# Side-chain substitutions in a minibinder for a response regulatory domain

The target is a response regulatory domain-containing protein from Acidobacteriota.

Target sequence: MSTRPRRDRPLVLIVDDDLASRELLASYLEPEGYAVVIVSSGTAAIEEARRLLPDLVVTDVLMPGHGGLQTLFVLRNMPETSEIPAIVVSGISPRILDLMPAAAYLVKPVERQKFVETVLNCLNFPSAKKPDRLPH

Starting minibinder: SKEDLKALKKLLKFAKELDEDAAKIIKRLKKSGDAHSPSTKREIANLKKTRKGLQKLIKKLEKEIKKLEAE

Predicted starting complex, target first:
Amino acid sequence: MSTRPRRDRPLVLIVDDDLASRELLASYLEPEGYAVVIVSSGTAAIEEARRLLPDLVVTDVLMPGHGGLQTLFVLRNMPETSEIPAIVVSGISPRILDLMPAAAYLVKPVERQKFVETVLNCLNFPSAKKPDRLPH
Amino acid sequence: SKEDLKALKKLLKFAKELDEDAAKIIKRLKKSGDAHSPSTKREIANLKKTRKGLQKLIKKLEKEIKKLEAE
Repeated sequence: MSTRPRRDRPLVLIVDDDLASRELLASYLEPEGYAVVIVSSGTAAIEEARRLLPDLVVTDVLMPGHGGLQTLFVLRNMPETSEIPAIVVSGISPRILDLMPAAAYLVKPVERQKFVETVLNCLNFPSAKKPDRLPH
Repeated sequence: SKEDLKALKKLLKFAKELDEDAAKIIKRLKKSGDAHSPSTKREIANLKKTRKGLQKLIKKLEKEIKKLEAE
């Protein structure tokens, strides 16, 4: 049973083991009206993504324990989560980052405006009109 | 750069370890008492697909590492 929940605010799952980094990214998103869930491991990310079916995942592929890369590849290959877009953030060159199967790539340190714009683009792509705020 | 090479090698290590973990899980599932059940067959198929993606990434990373080491 993998029906995505309807929600007024898009839900973003942030996967990063670095407290300062994930709190910074959350601080960029919450004023923009997004709901944010933060996890610090790949195992937690997979569990929460399956449970919550977020609208977007933001993950660091270089976090210890392989969790960022694990998150990206596992969610891509599970039917209930395979359509959830992912943004990869990392301290490596953008040229290398686009080897990852993600919707967008950002280099740390991540600037607020660039991050917010990237998140908005990923949530609105394709540019079809957003569903109305429903339930009925 | 030197930082790029270090990051690529770390990603390569991660990708290889994940691929090996998937292989071990597939082997265990094939030996299990419910190896022929639809749910177990589906889990094995998903793991094989994950492995194919990881193996493709591993090849790309090895190519990029080789390029940077030649510079």

Every structure and binding outcome here is computed, and none is measured.

## Lys10Tyr and Thr50Tyr

In the starting binder, our first baseline, Lys10 grazes the target's Leu62, while Thr50 grazes its Phe73 and Asn77. The predicted binding outcome for two tyrosines, compared with the baseline, is a wash.

Tyr10 rests on Leu62, and Tyr50 covers Phe73, Val74 and Asn77. The binder's Phe14 loses Leu62, however, which may offset the added contact. The baseline stays.

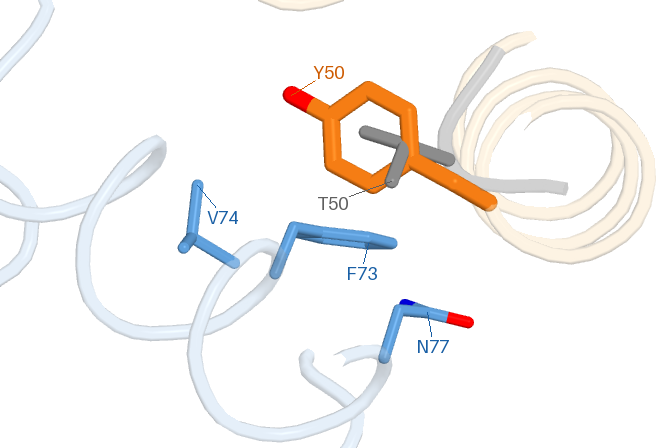
Thr50Tyr beside target Phe73, Val74 and Asn77, with the old side chain gray, the new one orange and target residues blue. Only one of the repeated predictions is pictured each time, with dashes for its possible hydrogen bonds; the text goes by what most predictions agree on, which may be fewer bonds.

## Thr50Asn and Leu57Ser

Binder Thr50 sits at the edge of the target's Phe73 and Asn77, while Leu57 lies against its Leu69, Phe73 and Met100. What this pair does is reduce predicted binding.

No reliable pose emerges, and the pair is dropped. A small, polar serine probably covers that hydrophobic patch poorly, though Asn50 may share the blame.

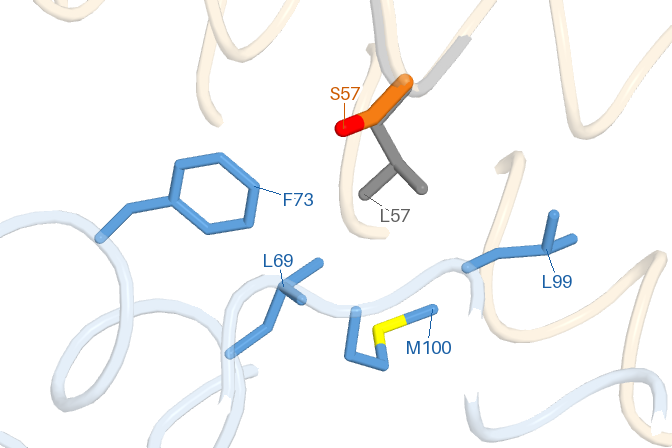
Leu57Ser, laid onto the earlier design's pose, near target Leu69, Phe73, Leu99 and Met100.

## Asn46Trp and Glu64Leu

Binder Asn46 brushes the target's Asn77 and Pro79, and Glu64 brushes its Leu99. Binding-wise, this design is predicted to be essentially unchanged.

Trp46 settles against target Met78 and Pro79, while Leu64 just reaches Arg95. Meanwhile, the binder's Glu17 loses His66 and its Leu57 loses Leu69, so contact seems to be traded from one place to another. Neither substitution is kept.

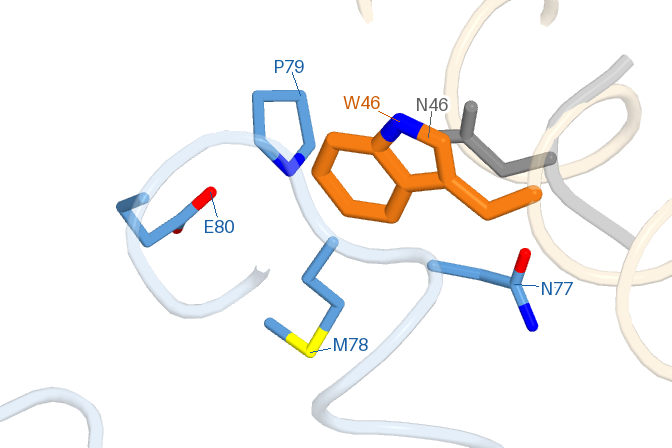
Asn46Trp beside target Asn77, Met78, Pro79 and Glu80.

## Leu8Val and Glu64Val

Binder Leu8 leans on the target's Ile96, and Glu64 only skims its Leu99. Against the baseline, the computed outcome for two valines is a draw.

Val8 still reaches Ile96, suggesting that a shorter hydrophobic side chain suffices. Val64 has no lasting target contact, but there was little to lose. The baseline holds.

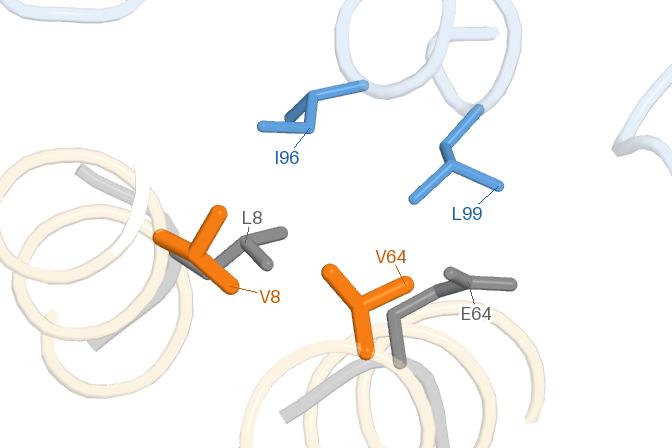
Leu8Val and Glu64Val with target Ile96 and Leu99.

## Leu11Trp and Leu18Ile

On the binder's first helix, Leu11 meets the target's Val61, Leu62 and Met100, and Leu18 meets its His66, Leu69 and Gln70. These substitutions weaken predicted binding.

The design has no dependable pose and is discarded. Tryptophan may be too large for its site, or isoleucine, which branches near the backbone, may suit the helix less well.

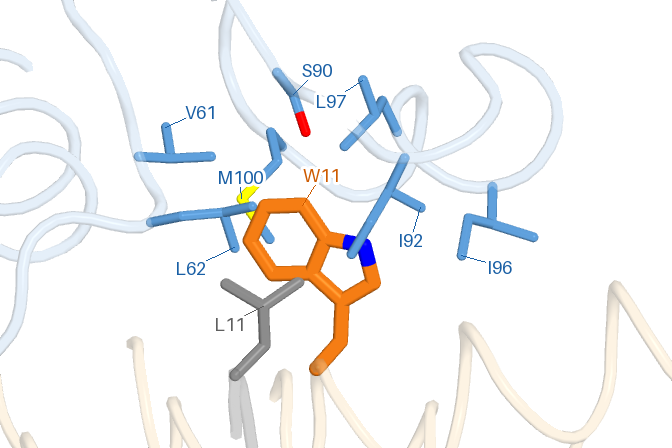
Leu11Trp among target Val61, Leu62, Ile92, Ile96 and Met100.

## Gly53Asp and Leu57Phe

On the binder's second helix, Gly53 hardly reaches the target's Phe73, while Leu57 contacts its Leu69, Phe73 and Met100. In predicted binding, this design is greatly improved.

Asp53 lies against Phe73, forms a salt bridge with target Arg76 and hydrogen-bonds to Asn77. Phe57 keeps the leucine's partners and adds Leu99. Elsewhere, binder Phe14 gains Gly65 and Glu64 gains Leu99, while Glu17 slips from His66.

Charge pairing beside a better-filled hydrophobic patch is a plausible explanation, though the credit cannot be divided. This becomes the baseline.

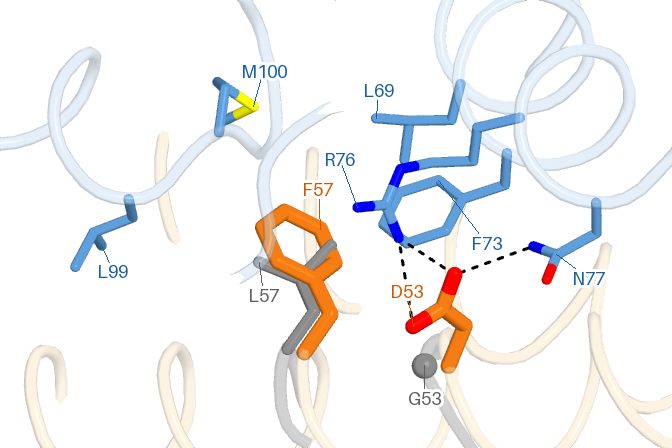
Gly53Asp and Leu57Phe with target Leu69, Phe73, Arg76, Asn77, Leu99 and Met100.

## Phe14Tyr and Asp53Ala

Binder Phe14 covers the target's Leu62, Gly65 and His66, while Asp53 engages its Phe73, Arg76 and Asn77. Relative to the baseline, the predicted outcome is a loss.

Tyr14 hydrogen-bonds to the Gly65 backbone and keeps His66, but gives up Leu62. Ala53 retains only Phe73. Losing the aspartate's salt bridge and hydrogen bond is a likely cost, although tyrosine may contribute. Both substitutions are dropped.

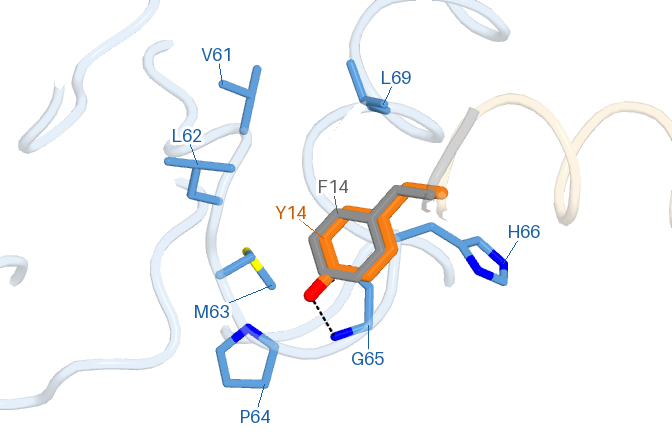
Phe14Tyr beside the target's Val61 to His66 loop and Leu69.

## Phe14Asp and Glu17Ala

Binder Phe14 spans the target's Leu62, Gly65 and His66, and Glu17 lightly touches His66. What these substitutions do is leave predicted binding about where it was.

Asp14 contacts only His66, which Ala17 still grazes. Surprisingly, the aromatic ring appears dispensable in this pairing, and the contacts do not show why. The baseline stands.

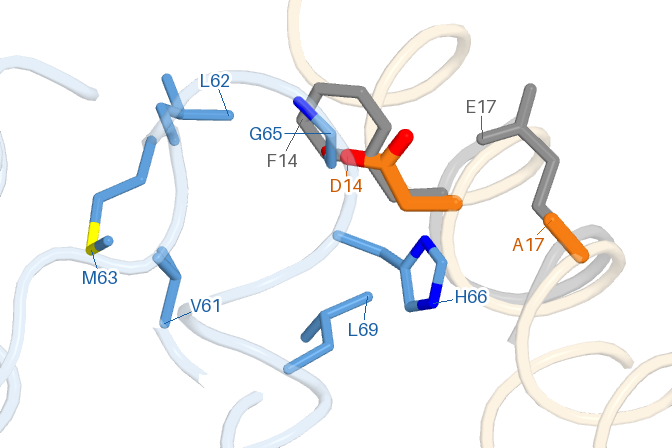
Phe14Asp and Glu17Ala near target Leu62, Gly65, His66 and Leu69.

## Ala7Tyr and Leu54Trp

Binder Ala7 sits against the target's Ile92, and Leu54 against its Phe73. With aromatics at both positions, modelled binding is severely impaired.

No convincing pose is found, and the design is set aside. Both original residues already reach the target, so either larger ring could prop the surfaces apart.

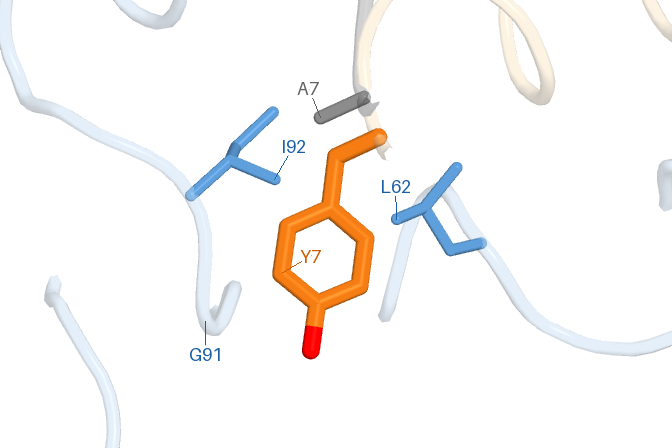
Ala7Tyr near target Leu62, Gly91 and Ile92.

## Asp21Glu and Leu68Val

In the baseline, binder Asp21 hydrogen-bonds to the target's His66, and Leu68 rests against its Arg95. The predicted outcome for this pair is a gain.

Yet the longer Glu21 and shorter Val68 only brush those partners, so the contacts do not explain the result. Both carry forward into the new baseline.

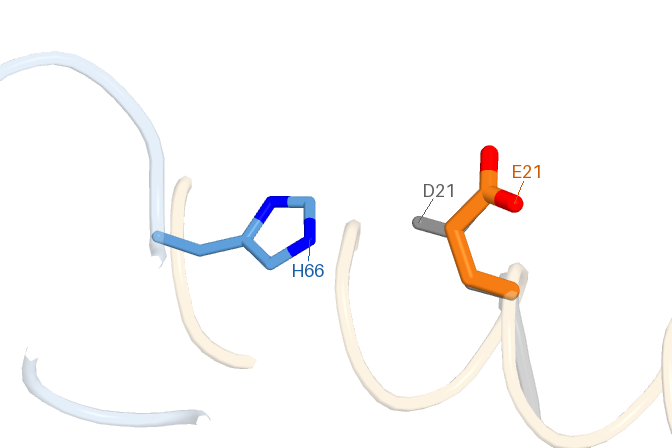
Asp21Glu beside target His66.

## Asp4Gln and Lys49Tyr

Binder Asp4 hydrogen-bonds to the target's Ser93 and touches its Ile96, while Lys49 lies along its Asn77. These substitutions leave computed binding much as it was.

Gln4 preserves the hydrogen bond but loses Ile96, and Tyr49 takes over the Asn77 contact. Neither position seems to need its charge. The baseline remains.

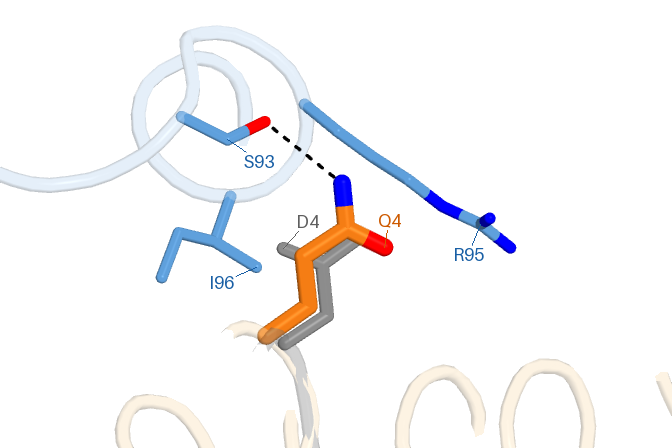
Asp4Gln near target Ser93, Arg95 and Ile96.

## Leu8Phe and Thr50Leu

Binder Leu8 contacts the target's Ile96, and Thr50 now rests on its Phe73 and Val74. Binding-wise, this design is predicted to be badly impaired.

Phe8 adds target Arg95, and Leu50 adds Asn77. Binder Lys49 switches to hydrogen-bonding with Asn77 and Lys60 gains Leu99, but Asp4 loses both Ser93 and Ile96.

Since position 50 accepted tyrosine earlier, bulk there is a weak explanation. Phe8 may instead lever the start of the first helix away. Neither substitution is kept.

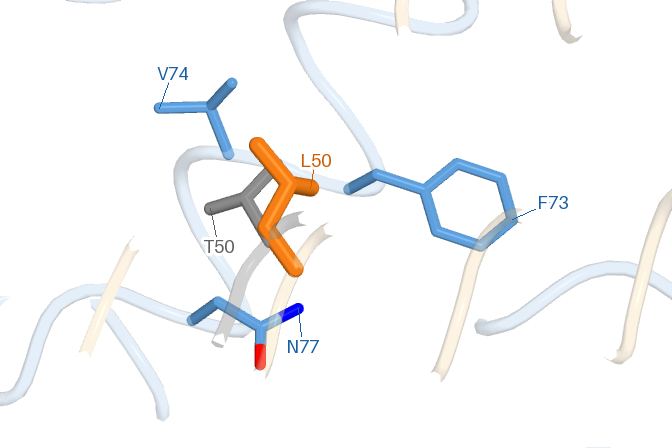
Thr50Leu beside target Phe73, Val74 and Asn77.

## Phe14Tyr and Phe57Ile

Binder Phe14 lies over the target's Gly65 and His66, while Phe57 spans its Leu69, Phe73, Leu99 and Met100. Compared with the baseline, the predicted outcome is a large loss.

Tyr14 shifts onto target Leu62, Met63 and Pro64 while keeping His66, and Ile57 loses Leu69. Binder Leu11 and Asn46 gain contacts, but Asp4 loses its partners, and Lys49 leaves Asn77 for the like-charged Arg76.

Poorer filling at position 57 may unsettle the interface, though Tyr14 has now appeared in two weaker designs. The pair is dropped.

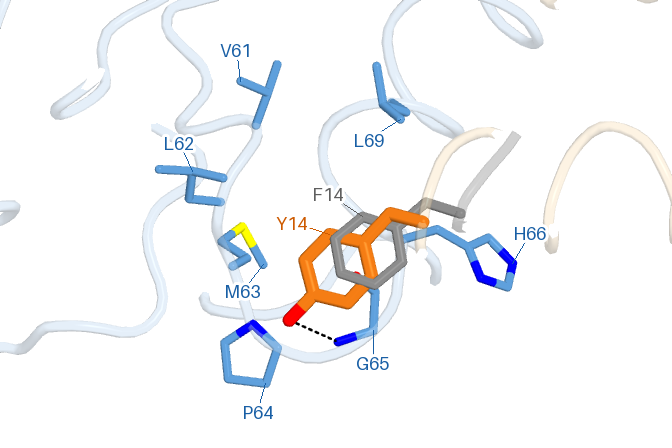
Phe14Tyr with target Leu62, Met63, Pro64, Gly65 and His66.

## Leu11Tyr and Glu64Thr

Binder Leu11 nestles among the target's Val61, Leu62, Leu69 and Met100. In this baseline, Glu64 forms a salt bridge with target Arg95 and touches Leu99. What the pair does is sharply reduce predicted binding.

Tyr11 trades Leu69 for Ile92, and Thr64 keeps Leu99 but loses the salt bridge. Binder Lys60 gains Leu99, and Lys67 moves away from the like-charged Arg95.

As with tryptophan, a large ring may fit position 11 poorly. Replacing Glu64 was tolerated earlier, but it had no salt bridge then, so either substitution could be responsible. The baseline stays.

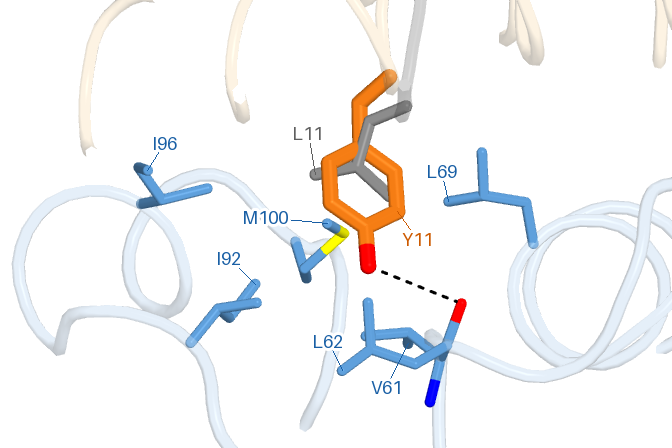
Leu11Tyr among target Val61, Leu62, Leu69, Ile92, Ile96 and Met100.

## Lys10Ile and Thr50Val

Binder Lys10 skims the target's Leu62, and Thr50 contacts its Phe73 and Val74. In predicted binding, this design is improved.

Ile10 still only skims Leu62. Val50 keeps both partners and adds target Asn77, against which binder Asp53 now also nestles. Valine replaces threonine's hydroxyl with a methyl at similar size, which probably suits this hydrophobic spot, though Ile10 may help too. This becomes the baseline.

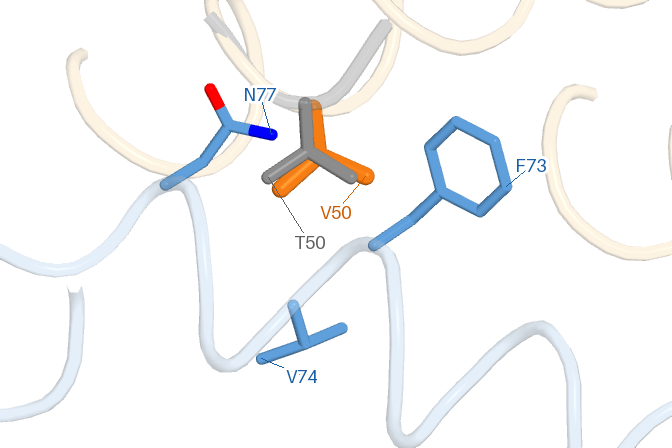
Thr50Val beside target Phe73, Val74 and Asn77.

## Glu17Ala and Lys41Gln

Binder Glu17 grazes the target's His66, while Lys41 has no persistent target contact. The computed outcome against the baseline is a wash.

Ala17 remains marginal and Gln41 stays clear of the target, as might be expected of peripheral positions. Neither is adopted.

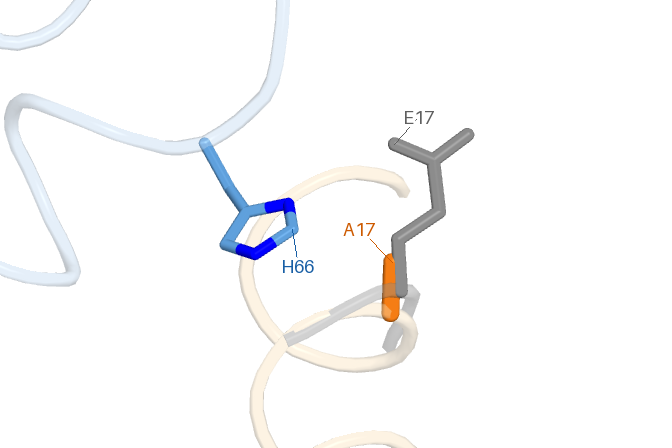
Glu17Ala beside target His66.

## What the target wants from a binder

The best design carries Lys10Ile, Asp21Glu, Thr50Val, Gly53Asp, Leu57Phe and Leu68Val, and is predicted to bind far better than the start.

Final sequence: SKEDLKALKILLKFAKELDEEAAKIIKRLKKSGDAHSPSTKREIANLKKVRKDLQKFIKKLEKEIKKVEAE

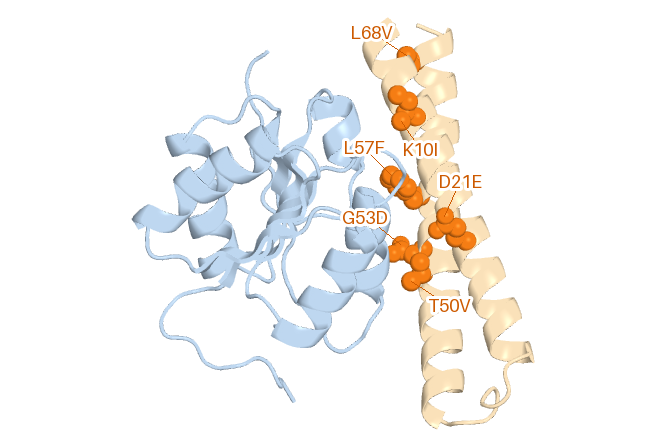
The final complex, with the target pale blue, the binder pale orange and side chains that differ from the start as orange spheres.

The predictions favor hydrophobic side chains of well-matched size, although substitutions came in pairs, so individual preferences remain inferences. On the binder's second helix, Phe57 covers the target's Leu69, Phe73, Leu99 and Met100, with Val50 and Leu54 also against Phe73. On the first, the binder's Ala7, Leu8, Leu11 and Leu18 follow the target from Ile92 and Ile96 across Val61 and Leu62 to Leu69.

Around this core, the predictions favor acidic residues, especially binder Asp53 facing the target's Arg76 and Asn77. In the final model, binder Glu64 and Glu71 pair with target Arg95, Glu21 hydrogen-bonds to His66, and Asp4 to Ser93.

Binder positions 17, 41, 46 and 49 appear tolerant. The predictions argue against large aromatics at 7, 8, 11 and 54, tyrosine at 14, serine or isoleucine at 57, and removing the carboxylate at 53.